# Designing an antibody against human Alsin

The surface we are looking at is a mostly helical patch of human Alsin (ALS2). Lysines and an arginine give it positive charge, while leucines, histidines and a tyrosine offer places for side chains to pack. Covering it is an antibody Fv, the paired variable domains of a heavy and a light chain. Nothing here has been measured: the structures and all changes in binding are computed predictions.

Here is the target: GYIASLHELATTERRFYSKLSDIKSQILRPLLSLENLGTTTTVQLLQEVASRFSKLCYLIGQHGASLSSFLHGVKEARSLVILKHSSLFLDSYTEYCTSITNFLVMGGFQLLAKPAIDFLNKNQELLQDLSEVNDENTQLMEILNTLFFLPIRRLHNYAKVLLKLATCFEVASPEYQKLQDSSSCYECLALHLGRK

And here is the starting antibody: VH: EVQLVESGAEVKKPGSSVKVSCKASGGTFRDYAISWVRQAPGQGPEWMGGIIPLFGTAKYAPKFQGRVTITADDFAGTVYMELSSLRSEDTAMYYCARESYWGDYFDYWGKGTTVTVSS VL: QSVLTQPPSVSAAPGQKVTISCSGSSSNIGDNYVSWYQQLPGTAPKLLIYDNNRRPSGIPDRFSGSKSGTSATLGITGLQTGDEANYYCGTWDSSLSAGYVFGGGTKLTVL

The predicted pose of the binder on its target:
């Protein structure tokens, strides 16, 4: 029902936040603290990725925290932040995915300087664990690509949860229509970003 | 370019309360954590608490819990800090500051506003 | 009394190097990234160093930061009279209901 679906959103949002937080703290921040990362252009593109990743991570963490309070006192689906402020979430995901795409098109992680490549190789086991890649023979660059495209999978999950919430309302209700429309927006974006 | 502007200086009597506002221009404001930091004369800065206007949930430093209320009007792009039961020790410069998404630090600061508590 | 301990003052001549220490605990400096702020006379603090050792755009490379254990250090080389300011370290502290803490400050005098 409604509470079960809201609990699913809260639990999975907290889990997703934890994964993004670990990627930021254990990979991105240490990587960007290295003295020599590569050419000026490569470093600028990576810095843009990190900036957009951090914004997304921050918004997801705050969204997850807000759902805990929401479960205890709020009964109206329209006040959910992913509905009320959906454009902010959609824009943040788009900006992040654009940044990682731009970085990868220009050569990506392969163009990083040796100290950065060495750092990533040293942490390959952690990267594999965070990306949830099952094949132990997967190469570092494929692990990194899988890892940094995890946010697209989350958009599909938002769409699914919003549809589950919609089934808790009458089809003619404003709540049903809002939830259905928002679910379609998240799914459309996920498909668009996935083609890249 | 982000610019933060606090409301004007205030002189208050002990036991009263003060409400200070902070507005942002030149950037997004609603989805950033906005904090209040005070600095008494000759002292270091002291974090009081903060709020993300979009989410509306404030956090407070333990020292100020119960005396400070931080709220936001996300449409107006304004954050408010209200400090109650004022004492002479509350005489200070009060800053709003924007927390970076990247880390736990303040990348933009207002110029500050003075609150003077005198009897 | 500040959670983070800094010397109250340091001084050096123009062109010389100075270091400013910041001492804390495992719950703040030990587990968290350290930032440094410069406060020129009559102005608001300004971010100088973040993530222990990184400089924001516009901060010259004569400013540096480091962290070891529960201590952090701000370094300033090629000292200029315009560097005369108060310097504060700052970091997150998770021991007491999670909050941001600053050092008491270090006044730098350029002789």

Antibody residues carry the prefix H: for heavy or L: for light, and residues without a prefix belong to Alsin. Numbering runs sequentially along each chain and follows no antibody scheme. Each round edits the parent sequence, meaning the best design so far.

At the outset, H:Tyr101 and H:Trp102 of CDR-H3 spread over a region that includes Lys24, Leu28, Leu32 and Tyr58. CDR-H2 lays hydrophobic side chains against Gln62, Val81, His85 and Leu88. H:Asp31 pairs with Lys55, and L:Asp51 with Arg29.

1. We begin with H:D31L in CDR-H1, and predicted affinity falls. The aspartate forms a salt bridge with Lys55 and rests against Leu88. Leucine touches both and reaches Leu59, but cannot pair with a charge. That loss probably outweighs the added packing, even with new hydrogen bonds from L:Arg54 to the target's backbone. The parent sequence stays.

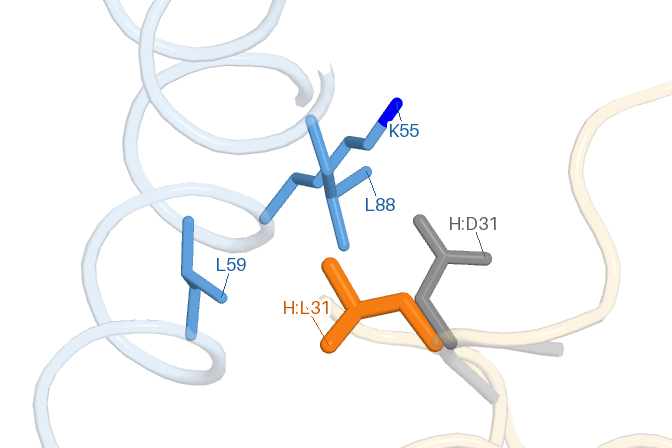
H:D31L is shown beside Lys55, Leu59 and Leu88, with the old side chain gray, the new one orange and target residues blue. Here and below, any dashes link polar atoms that lie close in one sampled model; the text goes by what most predictions agree on, which may be fewer bonds.

2. Next comes H:A33S/L:N53K, which leaves computed binding about level. H:Ser33 only grazes Tyr58, as the alanine does. In CDR-L2, lysine turns the asparagine's faint contact with Ser33 into packing and a hydrogen bond to its backbone. The closer fit brings no evident benefit, and neither edit is kept.

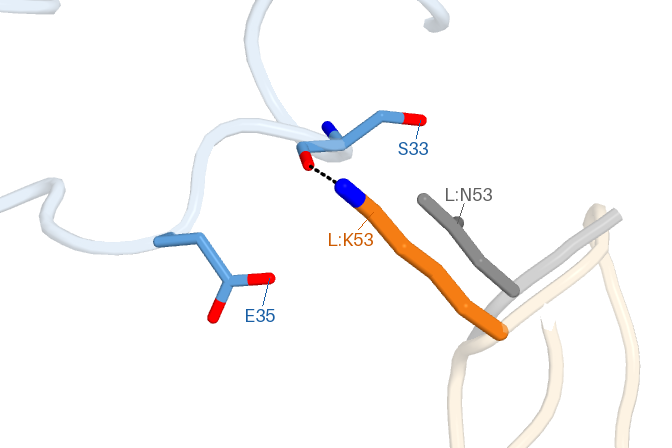
L:N53K is shown with the target's Ser33 and Glu35.

3. With L:N53K alone, predicted affinity hardly moves. This time the lysine merely brushes Ser33, which suggests that its hydrogen bond is not a settled feature. Elsewhere, H:Asp31 loses touch with Leu88 and H:Phe55 with His63. We stay with the starting antibody.

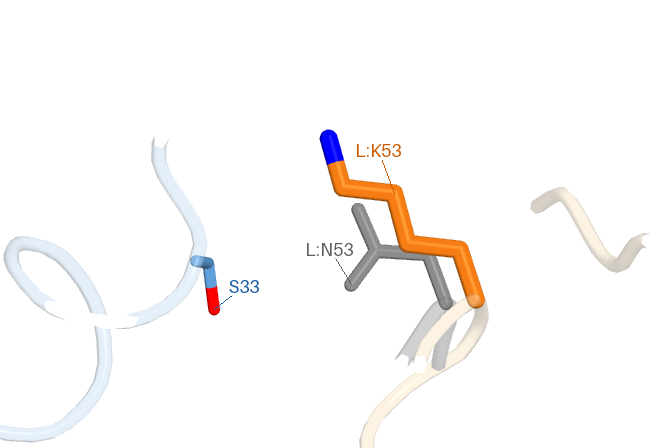
L:N53K appears next to Ser33.

4. The combination H:L54I/H:G103E/L:N32K is predicted to strengthen binding greatly. In CDR-H2, isoleucine keeps leucine's contacts with His85 and Leu88 and adds Val81, offering similar hydrophobic bulk in a different shape. In CDR-H3, glycine only skims Lys24 and Arg29, whereas glutamate forms a salt bridge with Lys24 and lies against Tyr58. Neither L:Asn32 nor its replacement makes a lasting target contact.

Beyond the edited positions, framework residue H:Asp74 gains a salt bridge to Lys84, along with packing and a hydrogen bond to His85, while H:Trp102 loses its backbone hydrogen bond to Lys24. Because the edits arrive together, we cannot credit any one of them. All three enter the parent sequence.

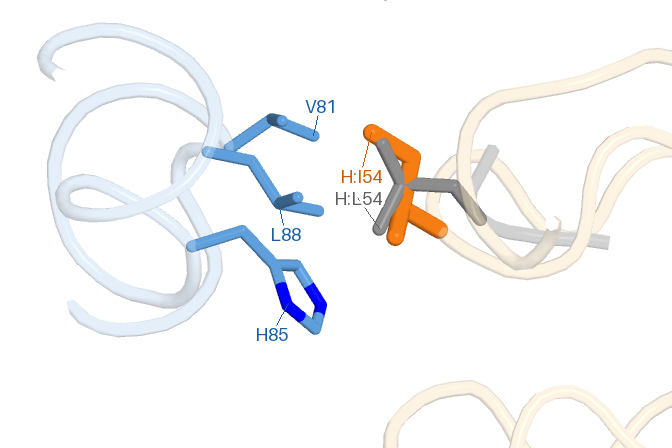
H:L54I is shown with Val81, His85 and Leu88.

5. With L:R54M in CDR-L2, computed binding goes down. In the parent sequence, arginine lies against Leu32 and hydrogen-bonds to its backbone. Methionine's side chain cannot donate that bond, and it settles against Ser33 instead. This may explain the decline, but the heavy chain changes too: H:Ala33 gains a backbone hydrogen bond to Tyr58, while the links from H:Arg30 to His85, H:Ile54 to Val81 and H:Asp74 to Lys84 disappear. The arginine stays.

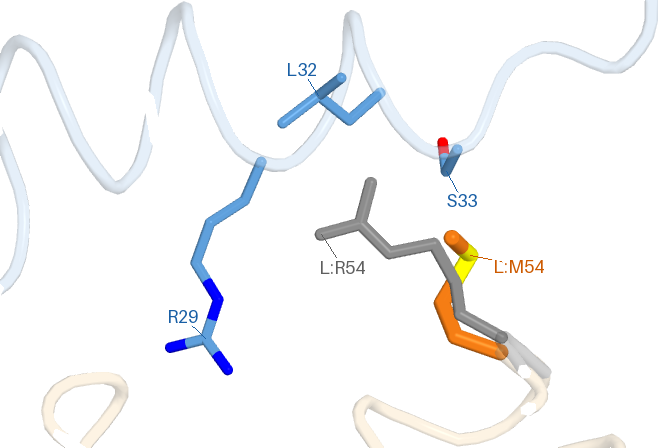
L:R54M is drawn with Arg29, Leu32 and Ser33.

6. This round brings H:D31E/H:T57S/L:D31N, and predicted affinity holds roughly steady. The longer glutamate preserves the Lys55 salt bridge and the Leu88 contact, and adds packing against Lys55 and Leu59. The other two positions have no stable hold on Alsin before or after. Meanwhile H:Trp102 lets go of Leu32 and H:Glu103 loses its bridge to Lys24, possibly offsetting the extra packing. None of the edits is carried forward.

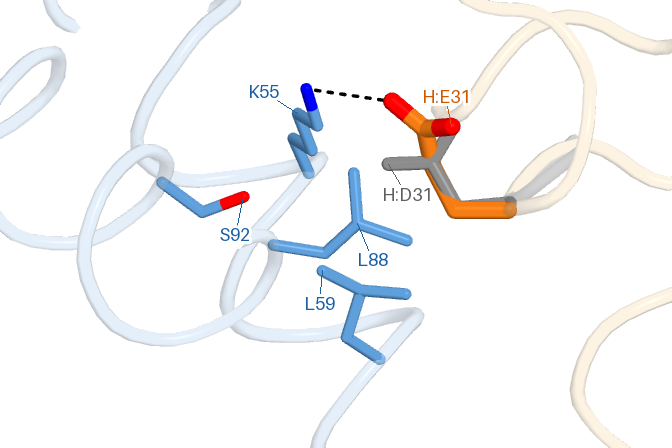
H:D31E is shown among Lys55, Leu59, Leu88 and Ser92.

7. We return to L:N53K on the current parent sequence, and computed binding is essentially unchanged. Where asparagine scarcely meets Ser33, lysine hydrogen-bonds to its backbone and forms a salt bridge with Glu35, while H:Ile54 slips off Val81. Perhaps the new bonds only repay the cost of restraining a flexible lysine and stripping away its water. The edit is set aside.

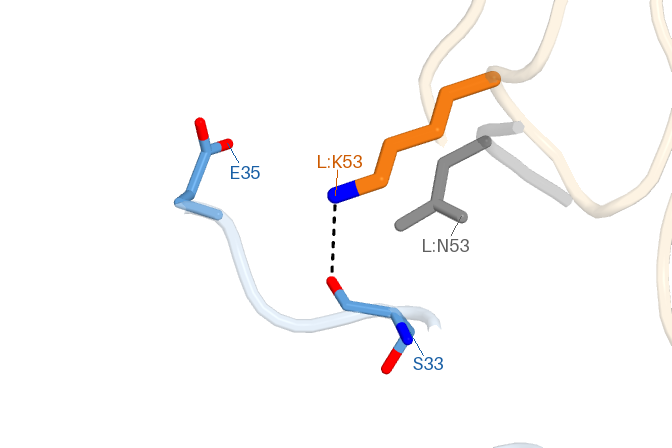
L:N53K is drawn alongside Ser33 and Glu35.

8. On its own, H:D31E is predicted to make little difference to binding. Glutamate again keeps aspartate's partners, Lys55 and Leu88, and extends to Leu59. Tyr58 gains a hydrogen bond with the backbone of H:Ala33 but loses packing from H:Ile52 and H:Tyr101, and H:Ile54 leaves Val81. Set beside the leucine of the first round, this suggests that charge matters more here than length. The parent sequence is retained.

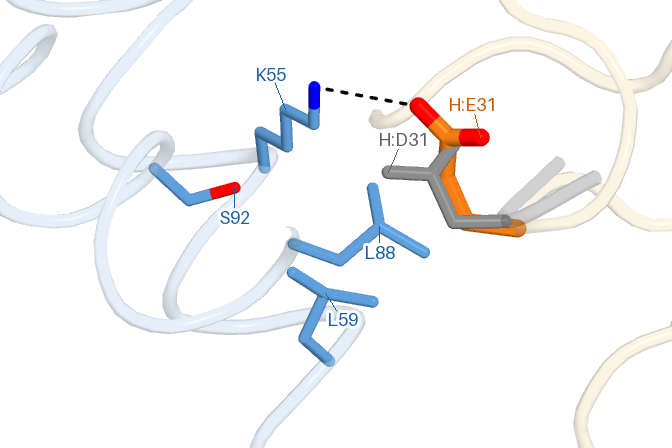
H:D31E appears with Lys55, Leu59, Leu88 and Ser92.

9. Now we take H:D31E/H:Y32H/L:N53K, which is predicted to boost binding slightly. H:Glu31 maintains the salt bridge and packs against Lys55 and Leu88. H:His32 just grazes Tyr58, where the tyrosine it replaces has no regular target partner. L:Lys53 sits more closely against Ser33 than asparagine does, and H:Ile54 loses Val81. The glutamate and lysine are each neutral alone, so the gain could come from the histidine or from the combination; the contacts do not settle it. All three join the parent sequence.

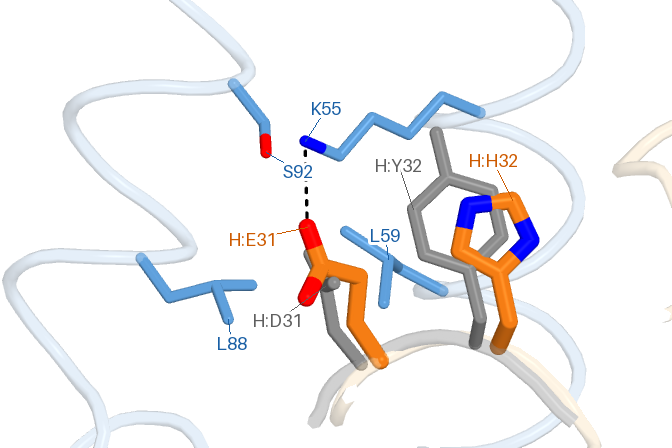
H:D31E/H:Y32H is shown with Lys55, Leu59, Leu88 and Ser92.

10. After H:D104Y in CDR-H3, predicted affinity stays about where it is. The aspartate forms a salt bridge with Arg29, and tyrosine finds no lasting partner. H:Trp102 also loses Leu32, but H:Phe55 gains a backbone hydrogen bond to Lys75 and contact with Phe89. Those gains may compensate, or this bridge may contribute little. We keep the aspartate.

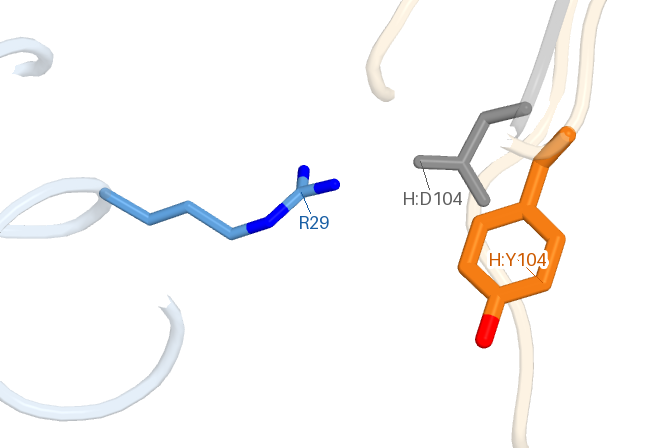
H:D104Y is drawn next to Arg29.

11. The edit L:D31N in CDR-L1 leaves computed binding much the same. Swapping an acid for its amide removes a charge while preserving shape. Neither side chain engages Alsin consistently, which fits the flat result, and the edit is dropped.

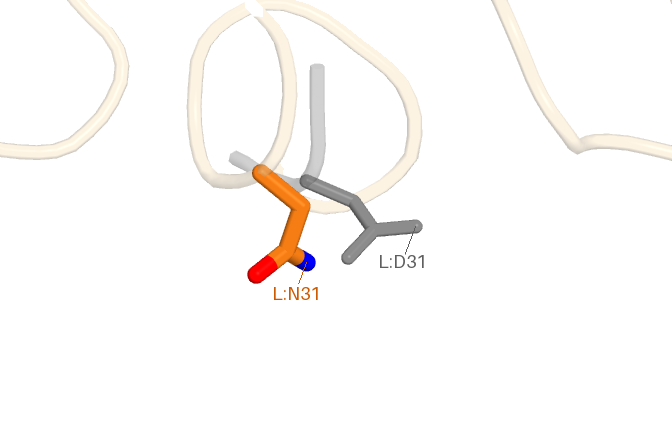
L:D31N is shown with no target residue near enough to draw.

12. With H:E103G, restoring the original glycine, predicted affinity rises slightly. The Lys24 salt bridge and the packing against Tyr58 give way to glancing contacts with Lys24 and Arg29, so the contacts do not explain the gain. Glycine may let the loop sit more comfortably. The result also suggests that the large advance in round 4 does not depend on this glutamate. Glycine goes into the parent sequence.

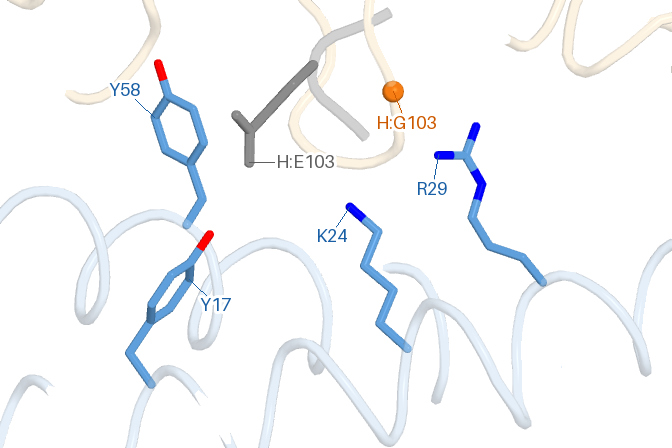
H:E103G is shown with Tyr17, Lys24, Arg29 and Tyr58.

13. We see L:D31N again in this new background, with no appreciable shift in predicted affinity. The position still makes no sustained contact as either residue. Elsewhere, H:Arg30 meets Leu88 and H:Trp102 gains a backbone hydrogen bond to Arg29, to no apparent advantage. The parent sequence stands.

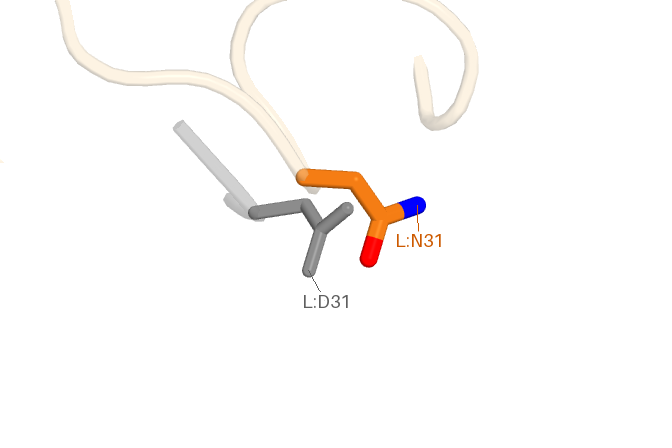
L:D31N appears alone, with no target residue within drawing range.

14. For H:T57S/H:R98K, computed binding remains about even. Both edits are conservative, one keeping a hydroxyl and the other a positive charge, and neither position holds on to the target before or after. H:Ala33 gains packing with Tyr58 and H:Ile54 with Val81, while H:Arg30 loses its hydrogen bond to His85 and H:Phe55 parts from Ser66. These edits are not adopted.

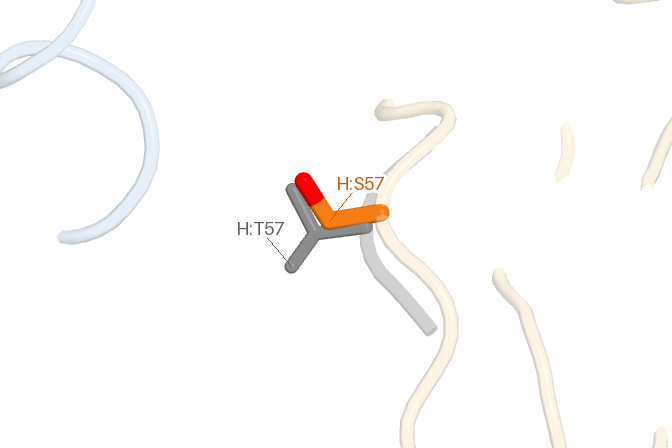
H:T57S is shown without target residues, as none lies close enough.

The best design is therefore the one from round 12, with predicted binding far stronger than at the start. It carries H:D31E/H:Y32H/H:L54I/L:N32K/L:N53K.

Here is its sequence: VH: EVQLVESGAEVKKPGSSVKVSCKASGGTFREHAISWVRQAPGQGPEWMGGIIPIFGTAKYAPKFQGRVTITADDFAGTVYMELSSLRSEDTAMYYCARESYWGDYFDYWGKGTTVTVSS VL: QSVLTQPPSVSAAPGQKVTISCSGSSSNIGDKYVSWYQQLPGTAPKLLIYDNKRRPSGIPDRFSGSKSGTSATLGITGLQTGDEANYYCGTWDSSLSAGYVFGGGTKLTVL

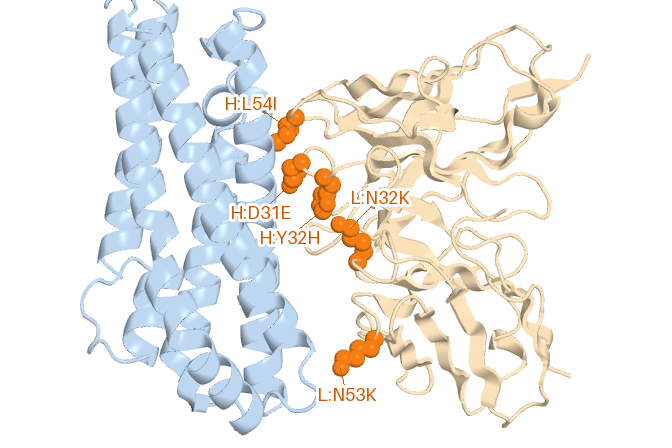
The whole final complex shows Alsin in pale blue and the antibody in pale orange, with side chains that differ from the start as orange spheres.

So what does this surface want? The predictions favor an aromatic and hydrophobic core, with acids placed against particular basic residues. H:Tyr101 and H:Trp102 cover the region around Lys24, Leu28 and Tyr58, while H:Ile52, H:Ile54 and H:Phe55 cover Gln62, Val81, His85 and Leu88. Framework residues H:Asp74 and H:Phe75 meet Lys84 and His85, and L:Tyr33 and L:Asp51 engage Arg29. Of these, only H:Ile54 comes from an edit, sharing the largest predicted gain with L:Lys32; the case for the rest is their modelled contacts.

The predictions also favor an acid of either length at H:31 facing Lys55, arginine at L:54 near Leu32 and, slightly, glycine over glutamate at H:103. They argue against the hydrophobic swaps tried at H:31 and L:54. And they give little reason to add a salt bridge for its own sake, or to expect much from conservative edits at L:31, H:57 and H:98, which make no firm contact with Alsin.